The site posed a problem of mixed chemistry: a largely helical surface where leucines and a phenylalanine lay close to charged and polar side chains. A binder had to cover nonpolar groups without stranding their neighbours away from water or a bonding partner. The target was an XRE family transcriptional regulator from Corynebacterium, and the binder was a nanobody.

Target sequence: MTVNEKRGGDSVSYAVKVKREQMNELRRLTRKNETEMAKTIGVSRGTYRRAMEGENVSAAFIAGASLGFQVPFDSLFYTVETATKQAA

Starting nanobody sequence: QVQLQESGGGLVQPGGSLRLSCAASGDISSFLYMGWYRQAPGHQRELVAVKIGGSITRYTESVKGRFTISRDNARKMVYLQMNSLKPEDTAVYYCNAFRSRNRYSEDDYEFYWGQGTQVTVSS

Computed backbone of the complex, before any changes:
């Protein structure tokens, strides 16, 4: 998911990523394989794998994980800044 | 920082019961998981029971049906009720908790361990 915000004269975008070690710990503790983790979140296995490889995640991914595991956002996700430069 | 303190261990005969308590020095409602591990002499520390978020409780196979983990957020306590105890349950039991709160980095681990409480199941 990407969230846009203005800062100064430039447009700044935000994206959400999975905390990989925290998600791996959750998988280990629940004893789920990759397919079962994806099913709990409500996404495809491919989507889950790409998130674990560092791809930005969707709002649906975030909601599915939060509801499926009943954990706070900050437990499994973090926000990164993706700067968008405007022509001068 | 949160500190964890276990209590309730002791010597008990096979078939007996004990209730372990883990007192936290701070709020526990934000933890990703809280649980109990145990370590017998000559063995690696192993998971016994864990509460993960608000929806998932997991037990190691050898304790299912005999042990129950619970949380009391108002009292900042986590419990392990241990029934039908066996000599194989003899170990040091450790309370464990994990929290991750940084909104801007994935490199934020807050692991907490208690000092351990001895459980001995012997005739």
């Amino acid at each position: 998911m990407t969230v846009n915000e203005k800062r100064g004269g430039d447009s700044v975008s935000y994206a959400v990523k999975v905390k990989r070690e925290q998600m791996n710990e959750l998988r280990r503790l629940t004893r789920k394989n990759e397919t079962e983790m994806a099913k709990t979140i409500g996404v495809s296995r491919g989507t889950y794998r790409r998130a674990m490889e560092g791809e930005n995640v969707s709002a649906a991914f975030i909601a599915g994980a939060s509801l499926g595991f009943q954990v706070p956002f900050d437990s499994l996700f973090y926000t990164v800044e993706t700067a968008t430069k405007q022509a001068a | 920082q949160v500190q964890l303190q276990e209590s309730g261990g002791g010597l008990v005969q096979p078939g007996g019961s004990l209730r372990l308590s883990c007192a936290a020095s701070g709020d526990i409602s934000s933890f990703l998981y809280m649980g109990w591990y145990r370590q017998a002499p000559g063995h690696q520390r192993e998971l016994v029971a864990v509460k993960i978020g608000g929806s998932i409780t997991r037990y190691t196979e050898s304790v299912k049906g005999r042990f129950t983990i619970s949380r009391d957020n108002a009292r900042k306590m986590v419990y392990l009720q241990m029934n039908s105890l066996k000599p194989e349950d003899t170990a040091v039991y450790y309370c464990n908790a994990f929290r991750s709160r940084n909104r801007y980095s994935e490199d934020d681990y807050e692991f907490y361990w208690g000092q351990g409480t001895q459980v001995t199941v012997s005739s």

All structures and outcomes here were computed, and none was measured. Numbering ran sequentially along each chain, with no antibody scheme, and CDR1 to CDR3 denote the nanobody's binding loops.

Trial 1 put leucine in place of Tyr33 in CDR1, with asparagine in place of Arg103 and leucine in place of Tyr104 in CDR3. The prediction was much weaker binding than for the starting design. Tyr33 had hydrogen-bonded to target Glu25, Arg103 had formed a salt bridge with target Asp74, and Tyr104 had rested on target Thr79. The variant could not be placed reliably, and no single mutation could be blamed.

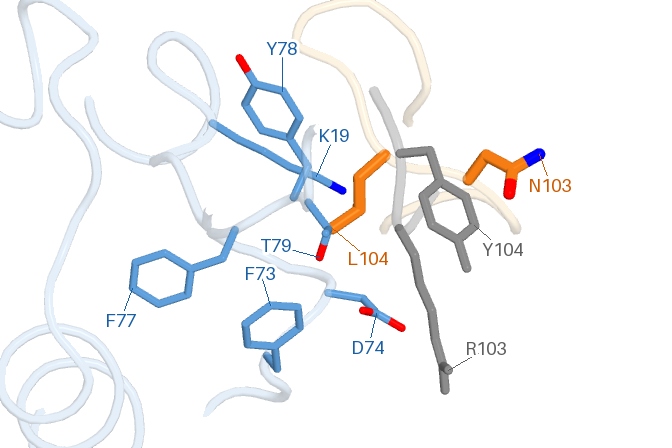
Asparagine in place of Arg103 and leucine in place of Tyr104, overlaid on the earlier pose near target Asp74 and Thr79, with old side chains gray, new ones orange and target residues blue. Only one of the repeated predictions is pictured each time, with dashes for its possible hydrogen bonds; some don't hold up in repeat predictions, and the text doesn't count them.

In trial 2, with proline in place of Ser30 in CDR1, binding was expected to stay about the same. Serine had only grazed target Pro72 and Ser75, and proline grazed the latter, suggesting a peripheral position. The starting design was kept.

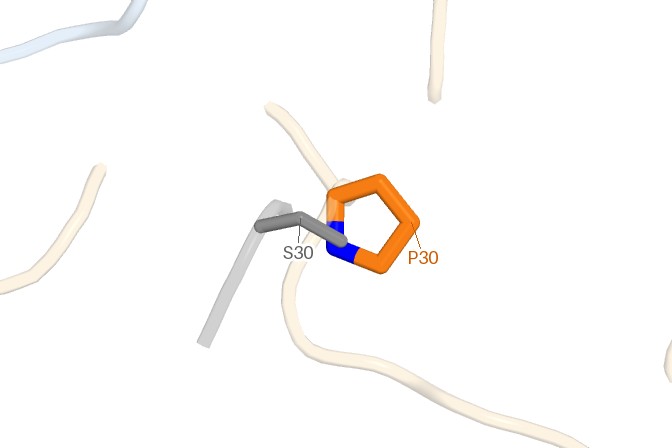
Proline in place of Ser30, with no target residue near enough to draw.

Trial 3 put serine in place of Arg58 in CDR2, with arginine in place of Ser105 and aspartate in place of Phe111 in CDR3. Predicted binding went up, and all three were carried forward in the best design so far. Ser58 kept the hydrogen bond to the backbone of target Leu29 while removing a positive charge beside target Arg31. Relief of that repulsion was a plausible cause, though not an isolated one. Binder position 105 remained marginal to the interface, and 111 made no lasting contact.

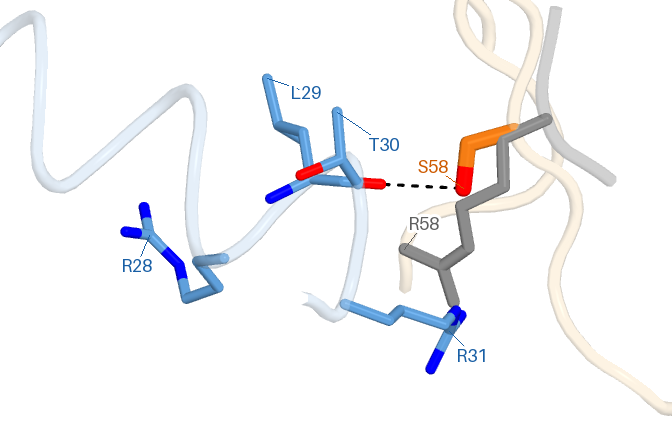
Serine in place of Arg58, beside target Leu29 and Arg31.

Trial 4 put histidine in place of Ile52 in CDR2, with threonine in place of Ser100 and lysine in place of Arg103 in CDR3. Computed affinity stood far below that of the best design so far. Ile52 had lain against target Leu26 and Leu29, while Ser100 had hydrogen-bonded to target Lys19, Gln22 and Ser75. Two of the mutations looked conservative, yet no dependable complex emerged to show which change mattered.

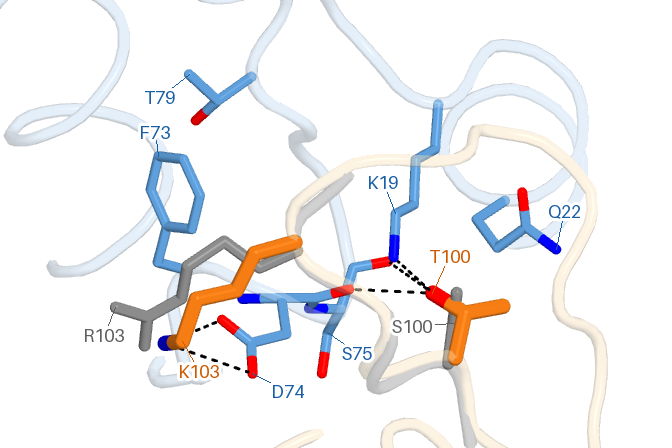
Threonine in place of Ser100 and lysine in place of Arg103, near target Lys19, Gln22 and Asp74.

Trial 5, aspartate in place of Arg105 in CDR3, brought a predicted loss in complex formation. Both residues merely brushed target Lys19 and Tyr78, so direct contacts explained little. Another acid next to the binder's Glu106, Asp107 and Asp108 may have unsettled the loop.

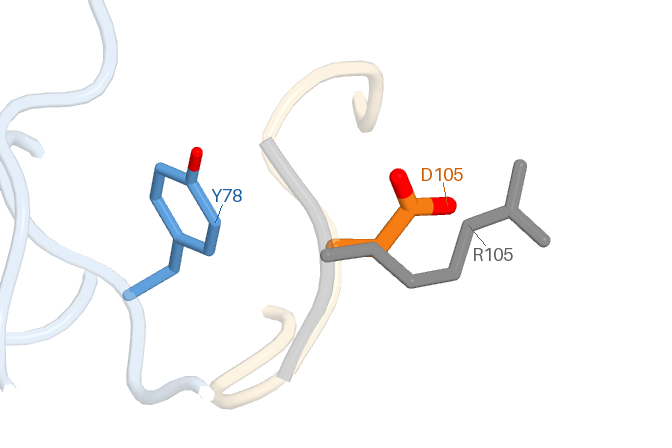
Aspartate in place of Arg105, near target Tyr78.

For trial 6, our calculations indicated that phenylalanine in place of Tyr104 in CDR3 was roughly neutral toward complex formation. Either ring rested on target Thr79, so the hydroxyl appeared dispensable, although binder Ser100 lost its backbone hydrogen bond with target Ser75. Tyrosine was retained.

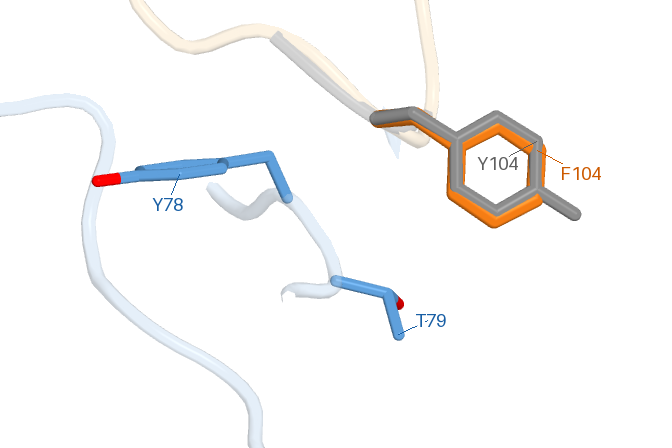
Phenylalanine in place of Tyr104, beside target Tyr78 and Thr79.

Trial 7 put aspartate in place of Val50 in CDR2, and the forecast was weaker binding. Valine had packed against target Leu29, which aspartate scarcely reached. Binder Leu47 also lost that leucine, and binder Leu32 lost target Gln22 and Leu76. A carboxylate is costly to remove from water and probably suited this nonpolar patch poorly.

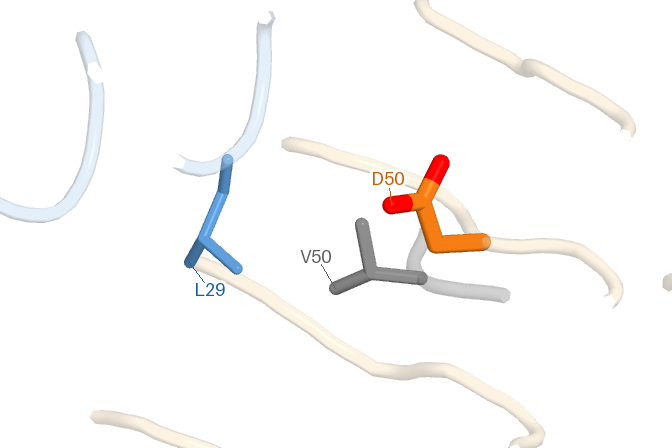
Aspartate in place of Val50, near target Leu29.

In trial 8, with phenylalanine in place of Ser100, lysine in place of Arg101 and aspartate in place of Glu106, all in CDR3, binding was expected to weaken greatly. Arg101 had made only glancing contact, but Glu106 had formed a salt bridge with target Arg20 and hydrogen bonds to its backbone and to target Tyr78. Added bulk at 100 or shorter reach at 106 could have been responsible, but the variant's placement was too uncertain to tell.

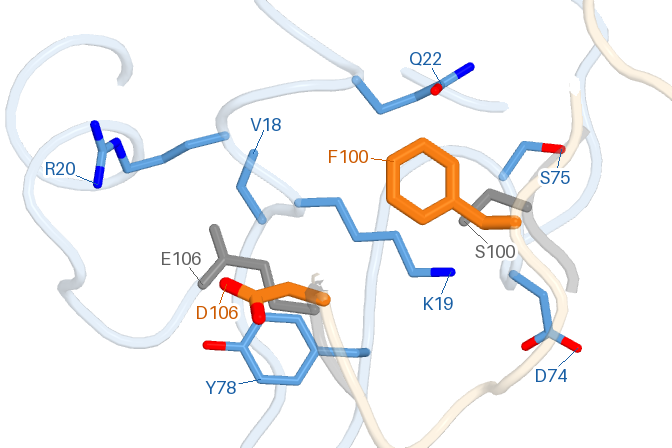
Phenylalanine in place of Ser100 and aspartate in place of Glu106, near target Lys19, Arg20, Gln22 and Tyr78.

When trial 9 put proline in place of Ile52 in CDR2, predicted binding went down. Proline kept contact with target Leu26 but exchanged target Leu29 for Thr30. Poorer coverage of the leucine, or proline's restriction of the backbone, may have caused the decline.

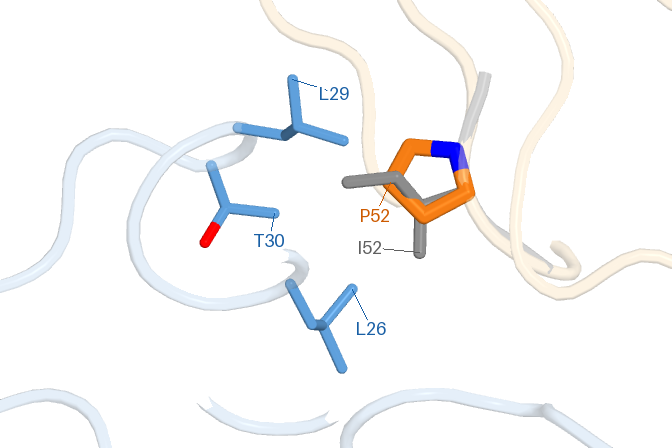
Proline in place of Ile52, beside target Leu26, Leu29 and Thr30.

Trial 10 put glutamate in place of Ser100, lysine in place of Asn102 and histidine in place of Tyr104, all in CDR3. Modelled affinity fell far short of that of the best design so far. Asn102 had bonded to target Lys19 through its backbone, which another residue could in principle do, whereas Ser100 had also used its side chain. Without a trustworthy pose, the effects could not be separated.

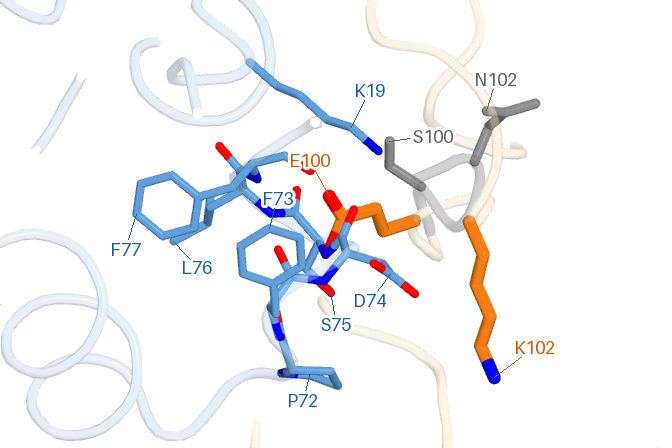
Glutamate in place of Ser100 and lysine in place of Asn102, overlaid on the earlier pose near target Lys19, Asp74 and Ser75.

Trial 11 combined arginine in place of Tyr33 in CDR1 with tyrosine in place of Asn102 and phenylalanine in place of Tyr104 in CDR3. The computed consequence was a large loss in binding. Arg33 gained a salt bridge with target Glu25 and a hydrogen bond to target Gln22, and the other mutated positions kept their contacts. However, neighbouring binder Leu32 lost its packing against target Gln22, Leu26 and Leu76. The new polar bonds apparently did not make up for that.

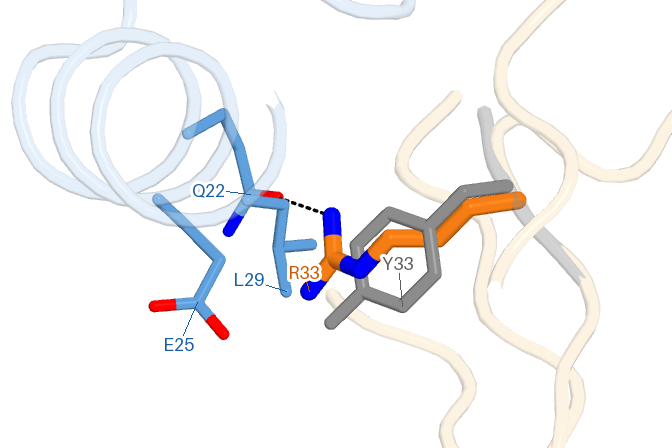
Arginine in place of Tyr33, beside target Gln22, Glu25 and Leu29.

For trial 12, our calculations indicated that lysine in place of Ser100 in CDR3 strongly disfavored complex formation. This mutation alone left no credible bound arrangement. Serine had nestled among target Lys19, Gln22 and Ser75, where a long cationic side chain probably lacked room and met a like charge.

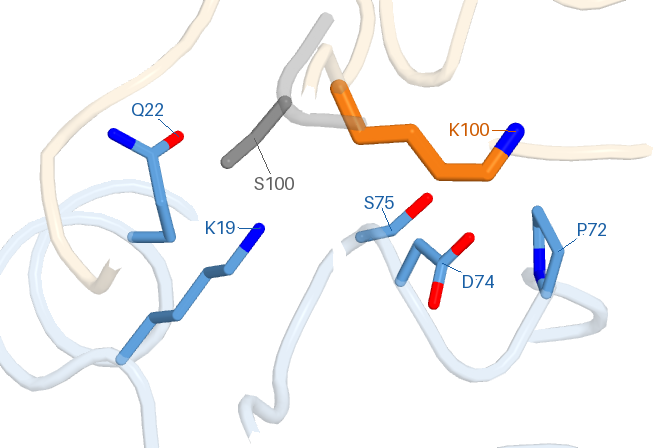
Lysine in place of Ser100, near target Lys19, Gln22 and Ser75.

Trial 13 put leucine in place of Phe98 in CDR3. The prediction was stronger binding, and the mutation joined the best design so far. Leucine made less contact with target Gln22 than the ring had, but binder Tyr109 now settled against target Glu21 and Gln22, and binder Asp108 bonded to that glutamine through its side chain instead of its backbone. The smaller residue may have let the loop seat better.

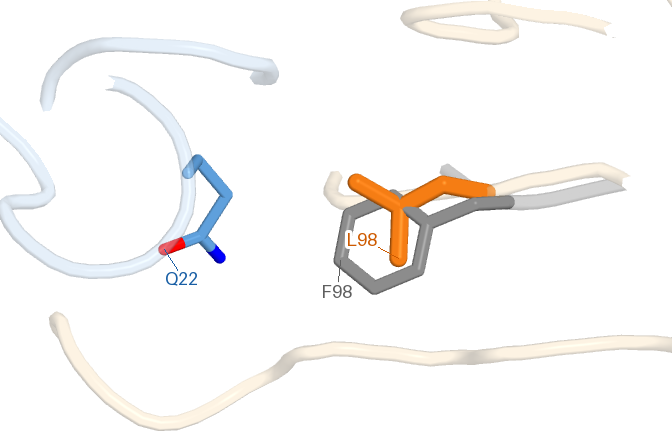
Leucine in place of Phe98, near target Gln22.

Trial 14 put valine in place of Met34 in CDR1, with glycine in place of Ser55 and glutamate in place of Ile56 in CDR2. Binding was expected to improve, and all three were carried forward. Ile56 had touched target Phe69, whereas Glu56 lay against target Thr30 and formed a salt bridge with target Lys32. Binder Ile52 picked up target Thr30 and Phe69. Gly55 largely gave up serine's contact with target Gln70, Val34 stayed off the interface, and framework Tyr37 lost its hydrogen bond to target Arg28. The new charge pair and repacking plausibly helped, though no mutation was tested alone.

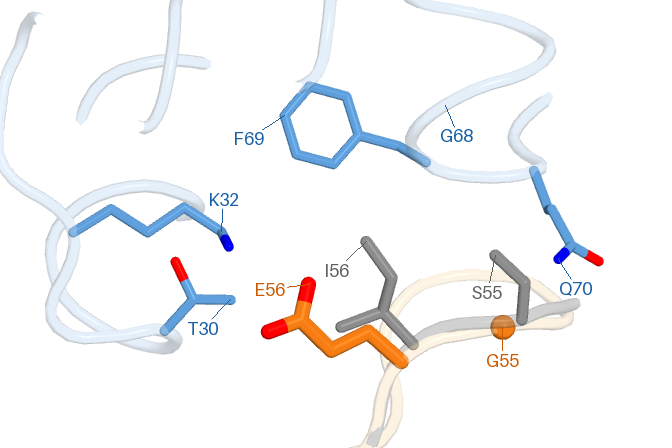
Glutamate in place of Ile56 and glycine in place of Ser55, near target Thr30, Lys32, Phe69 and Gln70.

Trial 15 put tryptophan in place of Leu32 in CDR1, with tyrosine in place of Asp108 and threonine in place of Tyr109 in CDR3. Predicted binding dropped sharply. Tryptophan reached target Glu25 and Leu29 but abandoned target Gln22 and Leu76. Tyr108 lost the salt bridge with target Lys19, which binder Asp107 took over, and Thr109 replaced aromatic packing with a hydrogen bond to target Gln22. Together, the substitute contacts seemed a poorer fit.

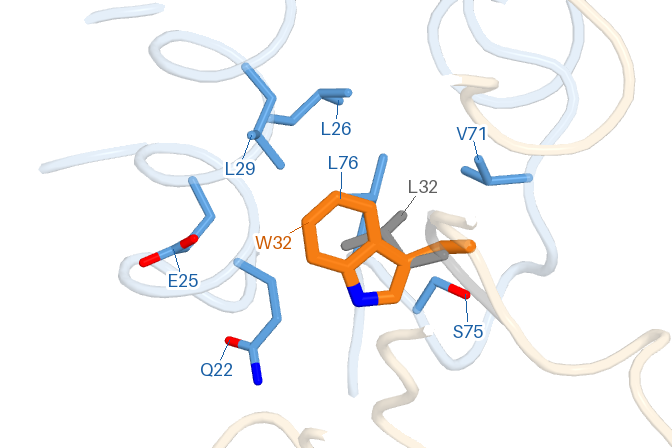
Tryptophan in place of Leu32, among target Leu26, Leu29, Val71 and Leu76.

Trial 16 put arginine in place of Gly55 in CDR2, with glycine in place of Ser100 and aspartate in place of Glu106 in CDR3. Computed affinity stood far below that of the best design so far. Arg55 packed against target Gln70, but Gly100 lost serine's hydrogen bonds, and the shorter Asp106 no longer bonded to target Arg20 or Tyr78. These polar losses were the likely cause, in unknown proportions.

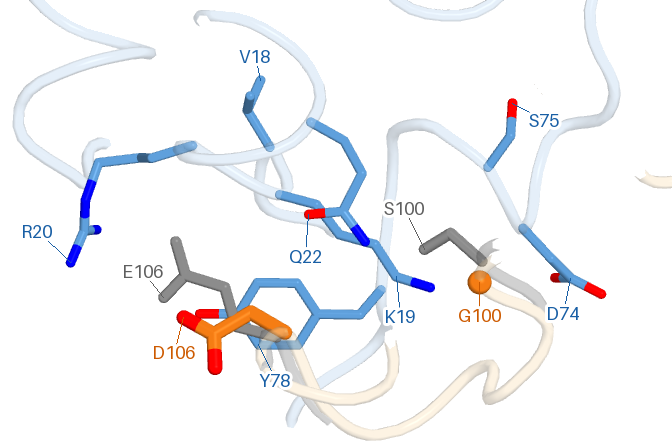
Aspartate in place of Glu106 and glycine in place of Ser100, near target Lys19, Arg20, Gln22 and Tyr78.

The best design overall came from trial 14 and was predicted to bind far better than the start, with a confidently modelled interface. Its new residues were Val34, Gly55, Glu56, Ser58, Leu98, Arg105 and Asp111.

Final nanobody sequence: QVQLQESGGGLVQPGGSLRLSCAASGDISSFLYVGWYRQAPGHQRELVAVKIGGGETSYTESVKGRFTISRDNARKMVYLQMNSLKPEDTAVYYCNALRSRNRYREDDYEDYWGQGTQVTVSS

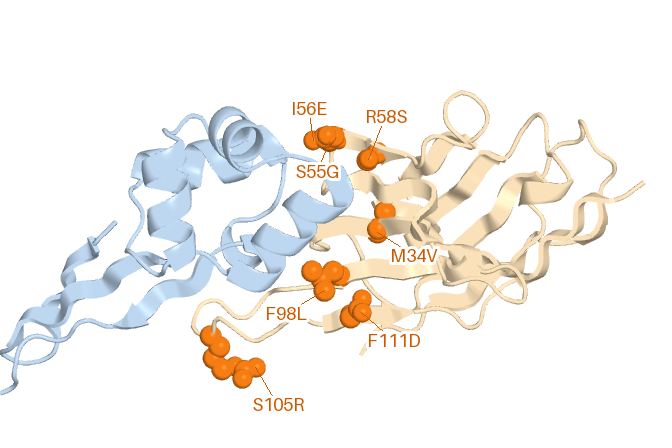
The final complex, with the target pale blue, the binder pale orange and side chains that differ from the start as orange spheres.

The predictions favored aliphatic binder side chains, Leu32, Leu47, Val50 and Ile52, over the target's nonpolar patch of Leu26, Leu29, Phe69, Val71 and Leu76, with binder Tyr33 both packing there and bonding to target Glu25. Near target Arg31 and Lys32, they favored a small neutral residue at binder position 58 and an acid at 56, although each arrived with other mutations.

In CDR3, the favored arrangement had a small hydroxyl side chain at 100, arginine at 103 facing target Asp74, glutamate at 106 long enough to reach target Arg20, and aspartate at 108 facing target Lys19. Leucine was preferred to phenylalanine at 98, alongside Tyr109 resting on target Glu21 and Gln22. Single mutations argued against aspartate at binder positions 50 and 105, proline at 52 and especially lysine at 100. Combined mutations warned, less specifically, against other replacements of Ser100, shortening Glu106, or gaining new contacts at the expense of Leu32's packing.